# Nanobody design against a DUF3052 domain-containing protein

The target is a DUF3052 domain-containing protein from Actinomycetes. Its binding site is largely acidic, spanning loops and neighboring helices and strands.

Target sequence: MAATAGPDAGSRFGFAPGQEIQEFGYDTDVDEAVRSAVSDVTGTDLVDEEYSDVVDGAIIWWRDDDGDESDLTDLLVDALDNLDDAGTIVVLTPKPGRGGHVGPAVVEDAARTAGLQPTGSVAAGADWNGLRLLARGRGR

Starting nanobody: QVQLQESGGGLVQPGGSLRLSCAASGTRLRFRRMGWYRQAPGKERELVASIRGAGRAKYAESVEGRFTISRDNVKNTLYLQMNSLKPEDTAMYYCRDYRYDSWGQGTQVTVSS

Backbone model:
Amino acid sequence: MAATAGPDAGSRFGFAPGQEIQEFGYDTDVDEAVRSAVSDVTGTDLVDEEYSDVVDGAIIWWRDDDGDESDLTDLLVDALDNLDDAGTIVVLTPKPGRGGHVGPAVVEDAARTAGLQPTGSVAAGADWNGLRLLARGRGR
Amino acid sequence: QVQLQESGGGLVQPGGSLRLSCAASGTRLRFRRMGWYRQAPGKERELVASIRGAGRAKYAESVEGRFTISRDNVKNTLYLQMNSLKPEDTAMYYCRDYRYDSWGQGTQVTVSS
């Protein structure tokens, strides 16, 4: 049952009560239990791509048909525009063998180009891999 | 709040071309899955084409090779280029935003001699 991955995802992603989390790339293939787990931890609804105020984090659902590495870099730069200096982004990609699979090296390379620091994989349900990226790893 | 407005429909002869436009507000198309659907009289609304992320598109088998979905992120407008039109393409065409399930009012395409 998808609920197993869902209850812990918000905390594993590094989110906390009261935080605003921006969501990019929603489609019918997302894991709704993961989305609910984030909202359960924060106590707030996810805000969409049009949200223009400071957010504490973001989740990004990314498939190979969303673009190439350069397109993901551009999205990460856009997400950083609203992100708090200590904020966290989690990029969610379909697992190997699923439609739209994207390897972690692509995400890591895009993240580094955008100035984010990859800090490791996080569990994101049955069909998705999560890769956690920190803004505060940016610098000299 | 998403608002979608279609235009560009009309009467065209078989083999002709039309370009439909969907002007969007309240959403940035760059980040959204958007689609074109059509509904012929007496039939259910069906997907024609959809686009997500950086512009990678999917098409119904009946239109693949003839129709092209695209978007202009500066103008925030979704397009459907329709070539080699057939009488079976006659329908009301709708633009859709998948996140909020928002639809435009539609634009009529009629392919007839």

Numbering is sequential along each chain, not by an antibody scheme, and residues belong to the binder unless marked as the target's. All structures and outcomes here are computed, and none has been tested experimentally.

## 1. R30→Y/R99→K

R30 in CDR1 forms a salt bridge with target D78. R99 in CDR3 pairs with target E23 and E49 and lies against target Y26 and D48.

With both replacements in place, predicted binding is weaker than for the starting design, which is kept. No reliable binding pose emerges. Tyrosine removes a charge and lysine has less reach than arginine, so either could be responsible.

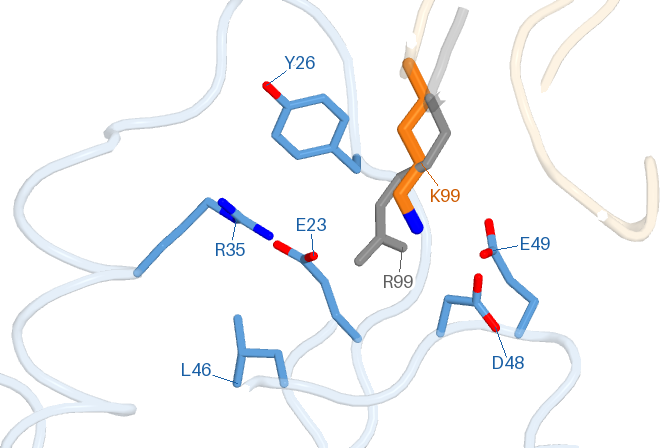
R99→K near target E23, Y26, D48 and E49, with the old side chain gray, the new one orange and target residues blue. Here and below, any dashes link polar atoms that lie close in one sampled model; the text counts only contacts that most of the models share.

## 2. F31→W/R52→K/Y100→H

F31 touches target F24, E49, L75 and D78. R52 in CDR2 forms salt bridges with target D27, D65 and D66, while Y100 hydrogen-bonds to target D48.

This candidate is predicted to far outperform the start and becomes the best design so far. W31 rests against target W62, D74 and L75 and hydrogen-bonds to target D78. K52 keeps the bridges to target D65 and D66, and H100 keeps the bond to target D48. Tryptophan's broad ring and donor NH plausibly suit this partly greasy, partly acidic patch, though its contribution is not isolated.

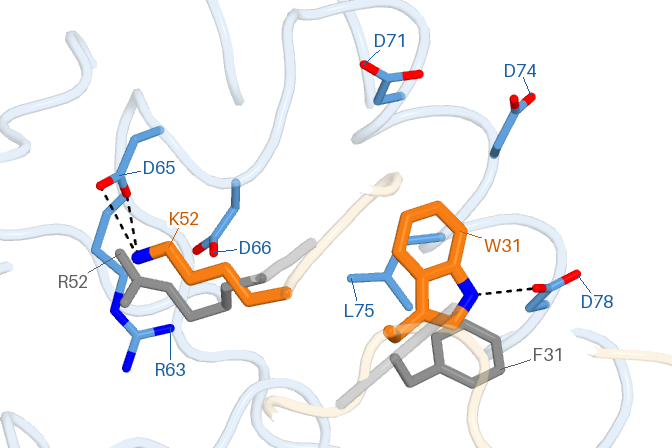
F31→W and R52→K with target D65, D66, D74, L75 and D78.

## 3. G53→H/R56→S

In CDR2, G53 only grazes target D66, and R56 lies against target D65.

The pair seems to hurt predicted binding badly and is dropped. H53 reaches target G25 and Y26, and S56 bonds to the backbone of target D65. However, A54 loses its backbone hydrogen bond to target D66, and W31 leaves target W62. A side chain at 53 may push the loop out of position.

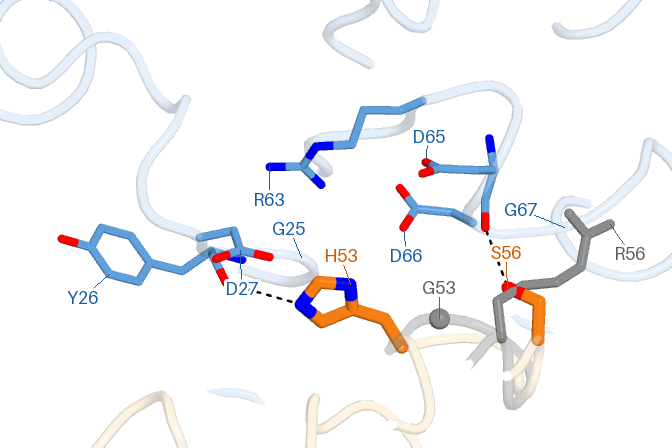
G53→H and R56→S with target G25, Y26, D65 and D66.

## 4. R32→M/R99→L

R32 forms salt bridges with target D48 and E49. R99 pairs with target E23 and bonds to the backbone of target L46.

With these replacements, modelled binding is much weaker than for the best design so far, and both are discarded. The binder cannot be placed with confidence, perhaps because neither greasy side chain can donate hydrogen bonds to the surrounding acids.

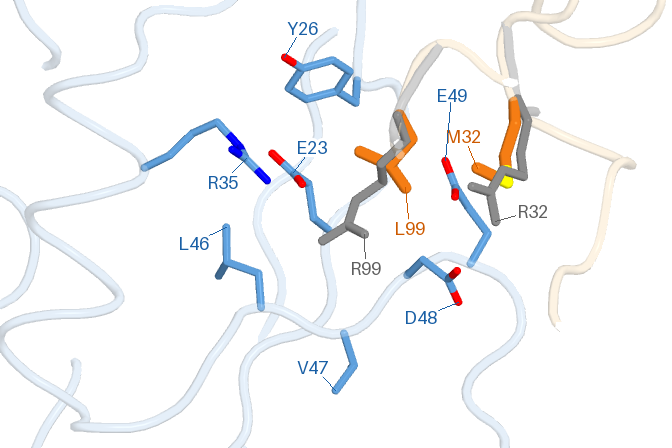
R32→M and R99→L, overlaid on the earlier pose, near target E23, D48 and E49.

## 5. G53→L/A54→V/R56→Y

G53 skims target D66, A54 bonds to that residue's backbone and touches target D71, and R56 meets target D65.

The binder bearing all three is predicted to fall far short of the best design so far and is set aside. Its pose is uncertain. Added bulk at 53 and 54 may prevent the close backbone approach.

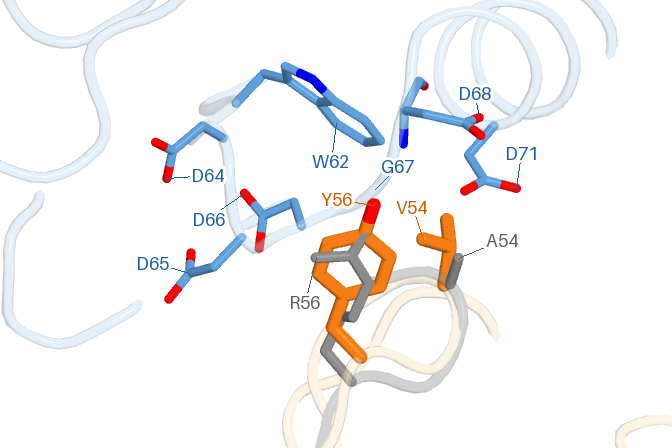
A54→V and R56→Y near target D65, D66 and D71.

## 6. R32→E/R56→I/Y98→W

R32 pairs with target D48 and E49, R56 touches target D65, and Y98 rests on target T28.

The combination looks very damaging to predicted binding and is not kept. No dependable pose is found. Placing glutamate beside target acids while removing two arginines probably adds repulsion, although the larger ring at 98 could also matter.

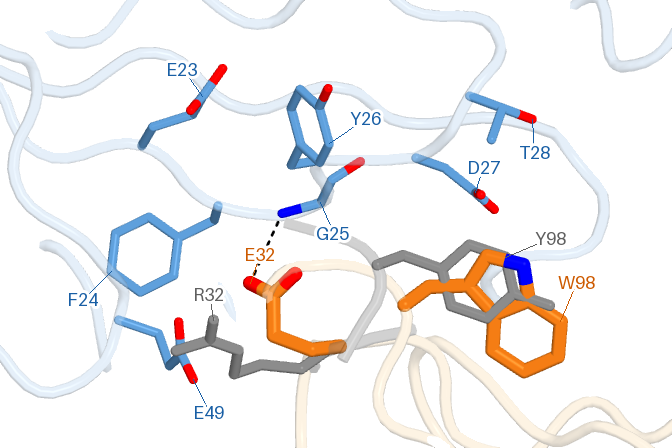
R32→E and Y98→W near target D27, T28 and E49.

## 7. R32→Q

R32 lies against target D48 and E49 and forms salt bridges with both.

With R32→Q in place, predicted binding is stronger, making this the best design so far. Q32 hydrogen-bonds through its backbone to target E49, which W31 now also touches, while T27 loses a backbone bond to target E50. The salt bridges are evidently dispensable. A smaller, neutral polar residue may let CDR1 settle more comfortably.

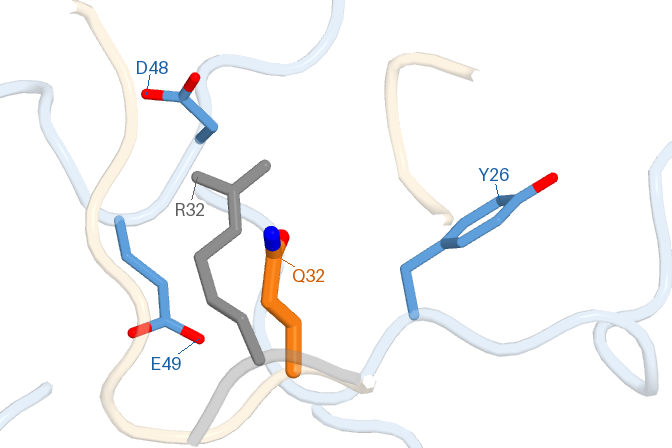
R32→Q with target Y26, D48 and E49.

## 8. R30→Y/G53→D

At this stage R30 only brushes target E49 and D78, and G53 is in marginal contact with target D66.

The candidate is computed to do much worse than the best design so far and is dropped. It has no well-defined pose. Losing a positive charge and adding a negative one near target D66 probably suits this acidic surface poorly.

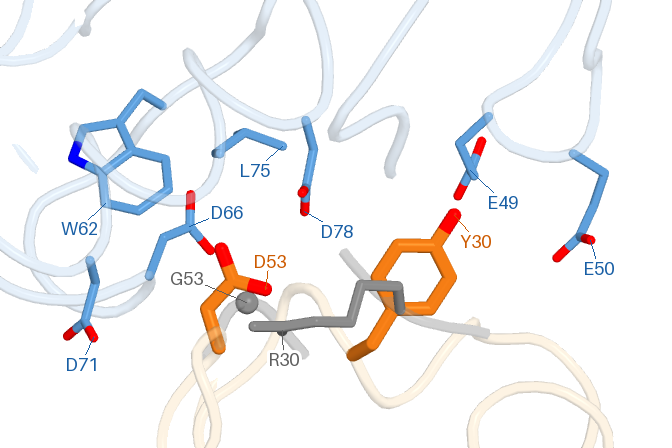
R30→Y and G53→D near target E49, D66 and D78.

## 9. L29→I/R99→Y

L29 has no consistent target contact. R99 pairs with target E23 and touches target Y26, L46 and D48, but sits near the like-charged target R35.

The pair seems to help predicted binding and is carried forward. Y99 hydrogen-bonds to target E23 and lies against target Y26 and D48, while I29 just reaches target E49. Tyrosine may preserve packing and polar bonding without repelling target R35, though I29 could contribute too.

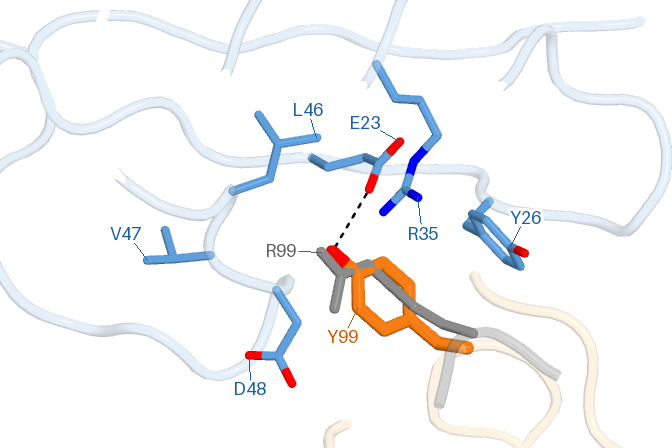
R99→Y with target E23, Y26, R35 and D48.

## 10. R56→H/K58→E

R56 rests against target D65, and K58 by now has no steady partner.

With both replaced, modelled binding is stronger, giving a new best design so far. H56 keeps the contact with target D65, and E58 sits near that same acid despite their like charges. The contacts do not explain the gain.

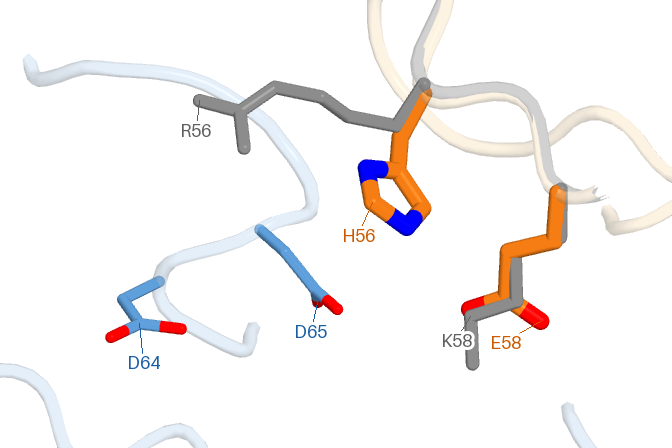
R56→H and K58→E with target D64 and D65.

## 11. A54→H

A54 touches target D71 and makes a backbone-to-backbone hydrogen bond with target D66.

The binder bearing A54→H is predicted to greatly underperform the best design so far, so alanine stays. H54 retains both contacts, and R30 gains a salt bridge with target D78. Nothing in these contacts accounts for the loss, though histidine may be a tight fit.

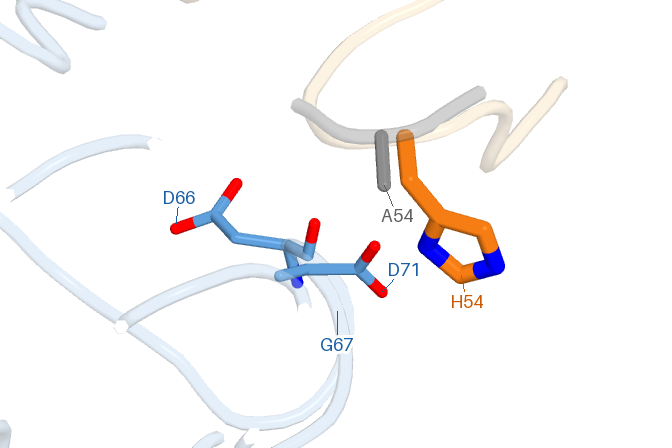
A54→H with target D66, G67 and D71.

## 12. H56→N/Y99→K

H56 touches target D65. Y99 bonds to target E23 and rests against target Y26 and D48.

These replacements appear to hurt predicted binding greatly and are discarded. The binder adopts a different pose, with N56 bonding to target D78 and K99 grazing target D65. Losing the ring at 99 may release CDR3 from its patch, but N56 could share the responsibility.

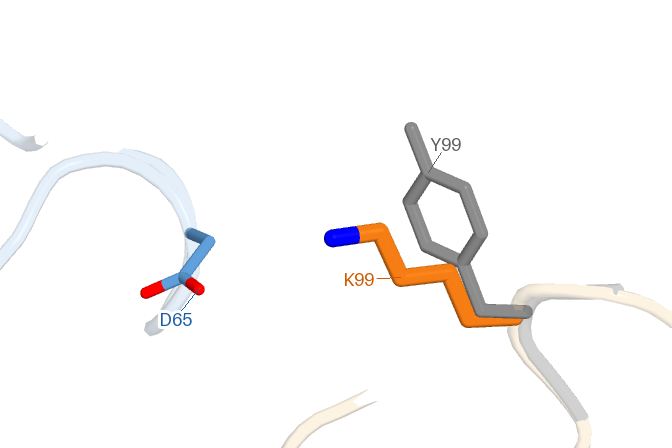
Y99→K near target D65, with the earlier binder overlaid on this candidate's pose.

## 13. R33→T/Y99→F

R33 forms a salt bridge with target D27, and the Y99 hydroxyl is the likely donor to target E23.

With this pair in place, predicted binding is far weaker, and neither is kept. The pose is unresolved. Each replacement removes a partner for a target acid, and their effects cannot be separated.

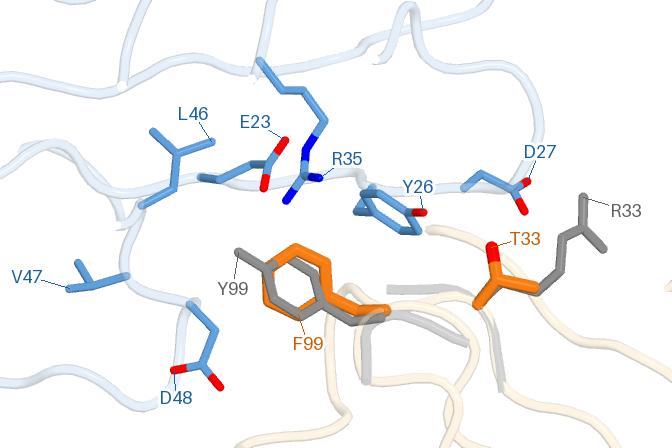
R33→T and Y99→F, overlaid on the earlier pose, near target E23, Y26 and D27.

## 14. R28→I/K52→V

R28 lies against target E49 and E50, while K52 pairs with target D65 and D66.

The candidate is predicted to trail the best design so far by a wide margin and is set aside. No trustworthy pose is obtained. Branched, nonpolar side chains probably leave these acids without suitable partners.

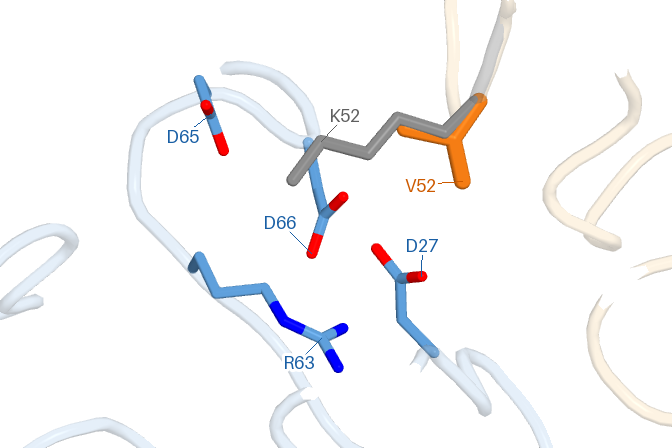
K52→V, overlaid on the earlier pose, near target R63, D65 and D66.

## 15. Q32→W

Q32 hydrogen-bonds through its backbone to target E49.

This replacement seems to hurt predicted binding severely, so glutamine stays. The binder finds no convincing placement. The wide, rigid ring may not fit where flexible arginine and glutamine do.

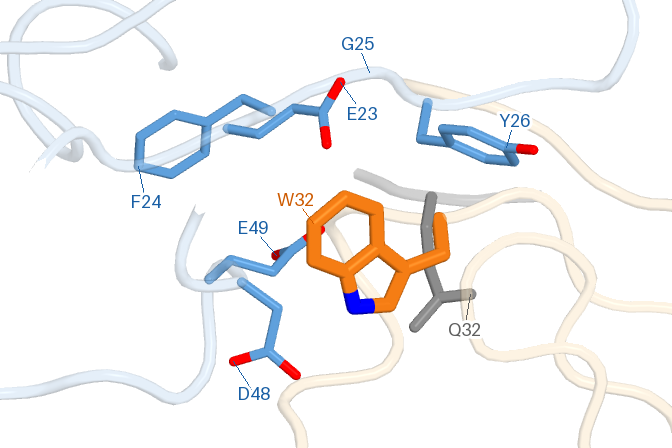
Q32→W, overlaid on the earlier pose, near target Y26, D48 and E49.

## The final design and what the target wants

Candidate 10 is the best overall, with a confidently modelled interface and far better predicted binding than the start. It carries L29→I/F31→W/R32→Q/R52→K/R56→H/K58→E/R99→Y/Y100→H.

Final sequence: QVQLQESGGGLVQPGGSLRLSCAASGTRIRWQRMGWYRQAPGKERELVASIKGAGHAEYAESVEGRFTISRDNVKNTLYLQMNSLKPEDTAMYYCRDYYHDSWGQGTQVTVSS

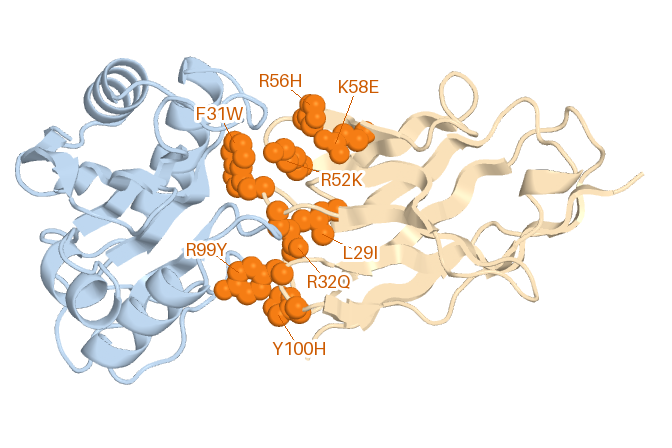
The final complex, with the target pale blue, the binder pale orange and side chains that differ from the start as orange spheres.

The predictions favor aromatic residues that also donate hydrogen bonds: W31 against target W62, L75 and D78, Y99 against target E23 and Y26, and H100 at target D48. They favor positive charge at R33, facing target D27, and at K52, facing target D65 and D66. R28 and H56 add contacts with target acids. Most of these preferences rest on combined replacements and are tentative.

Single replacements give the clearest predictions: glutamine beats arginine and tryptophan at 32, and alanine beats histidine at 54. Not every target acid needs a positive partner. The predictions argue against enlarging G53 or A54, putting bulk at 32, and swapping the polar partners of target acids for purely greasy side chains.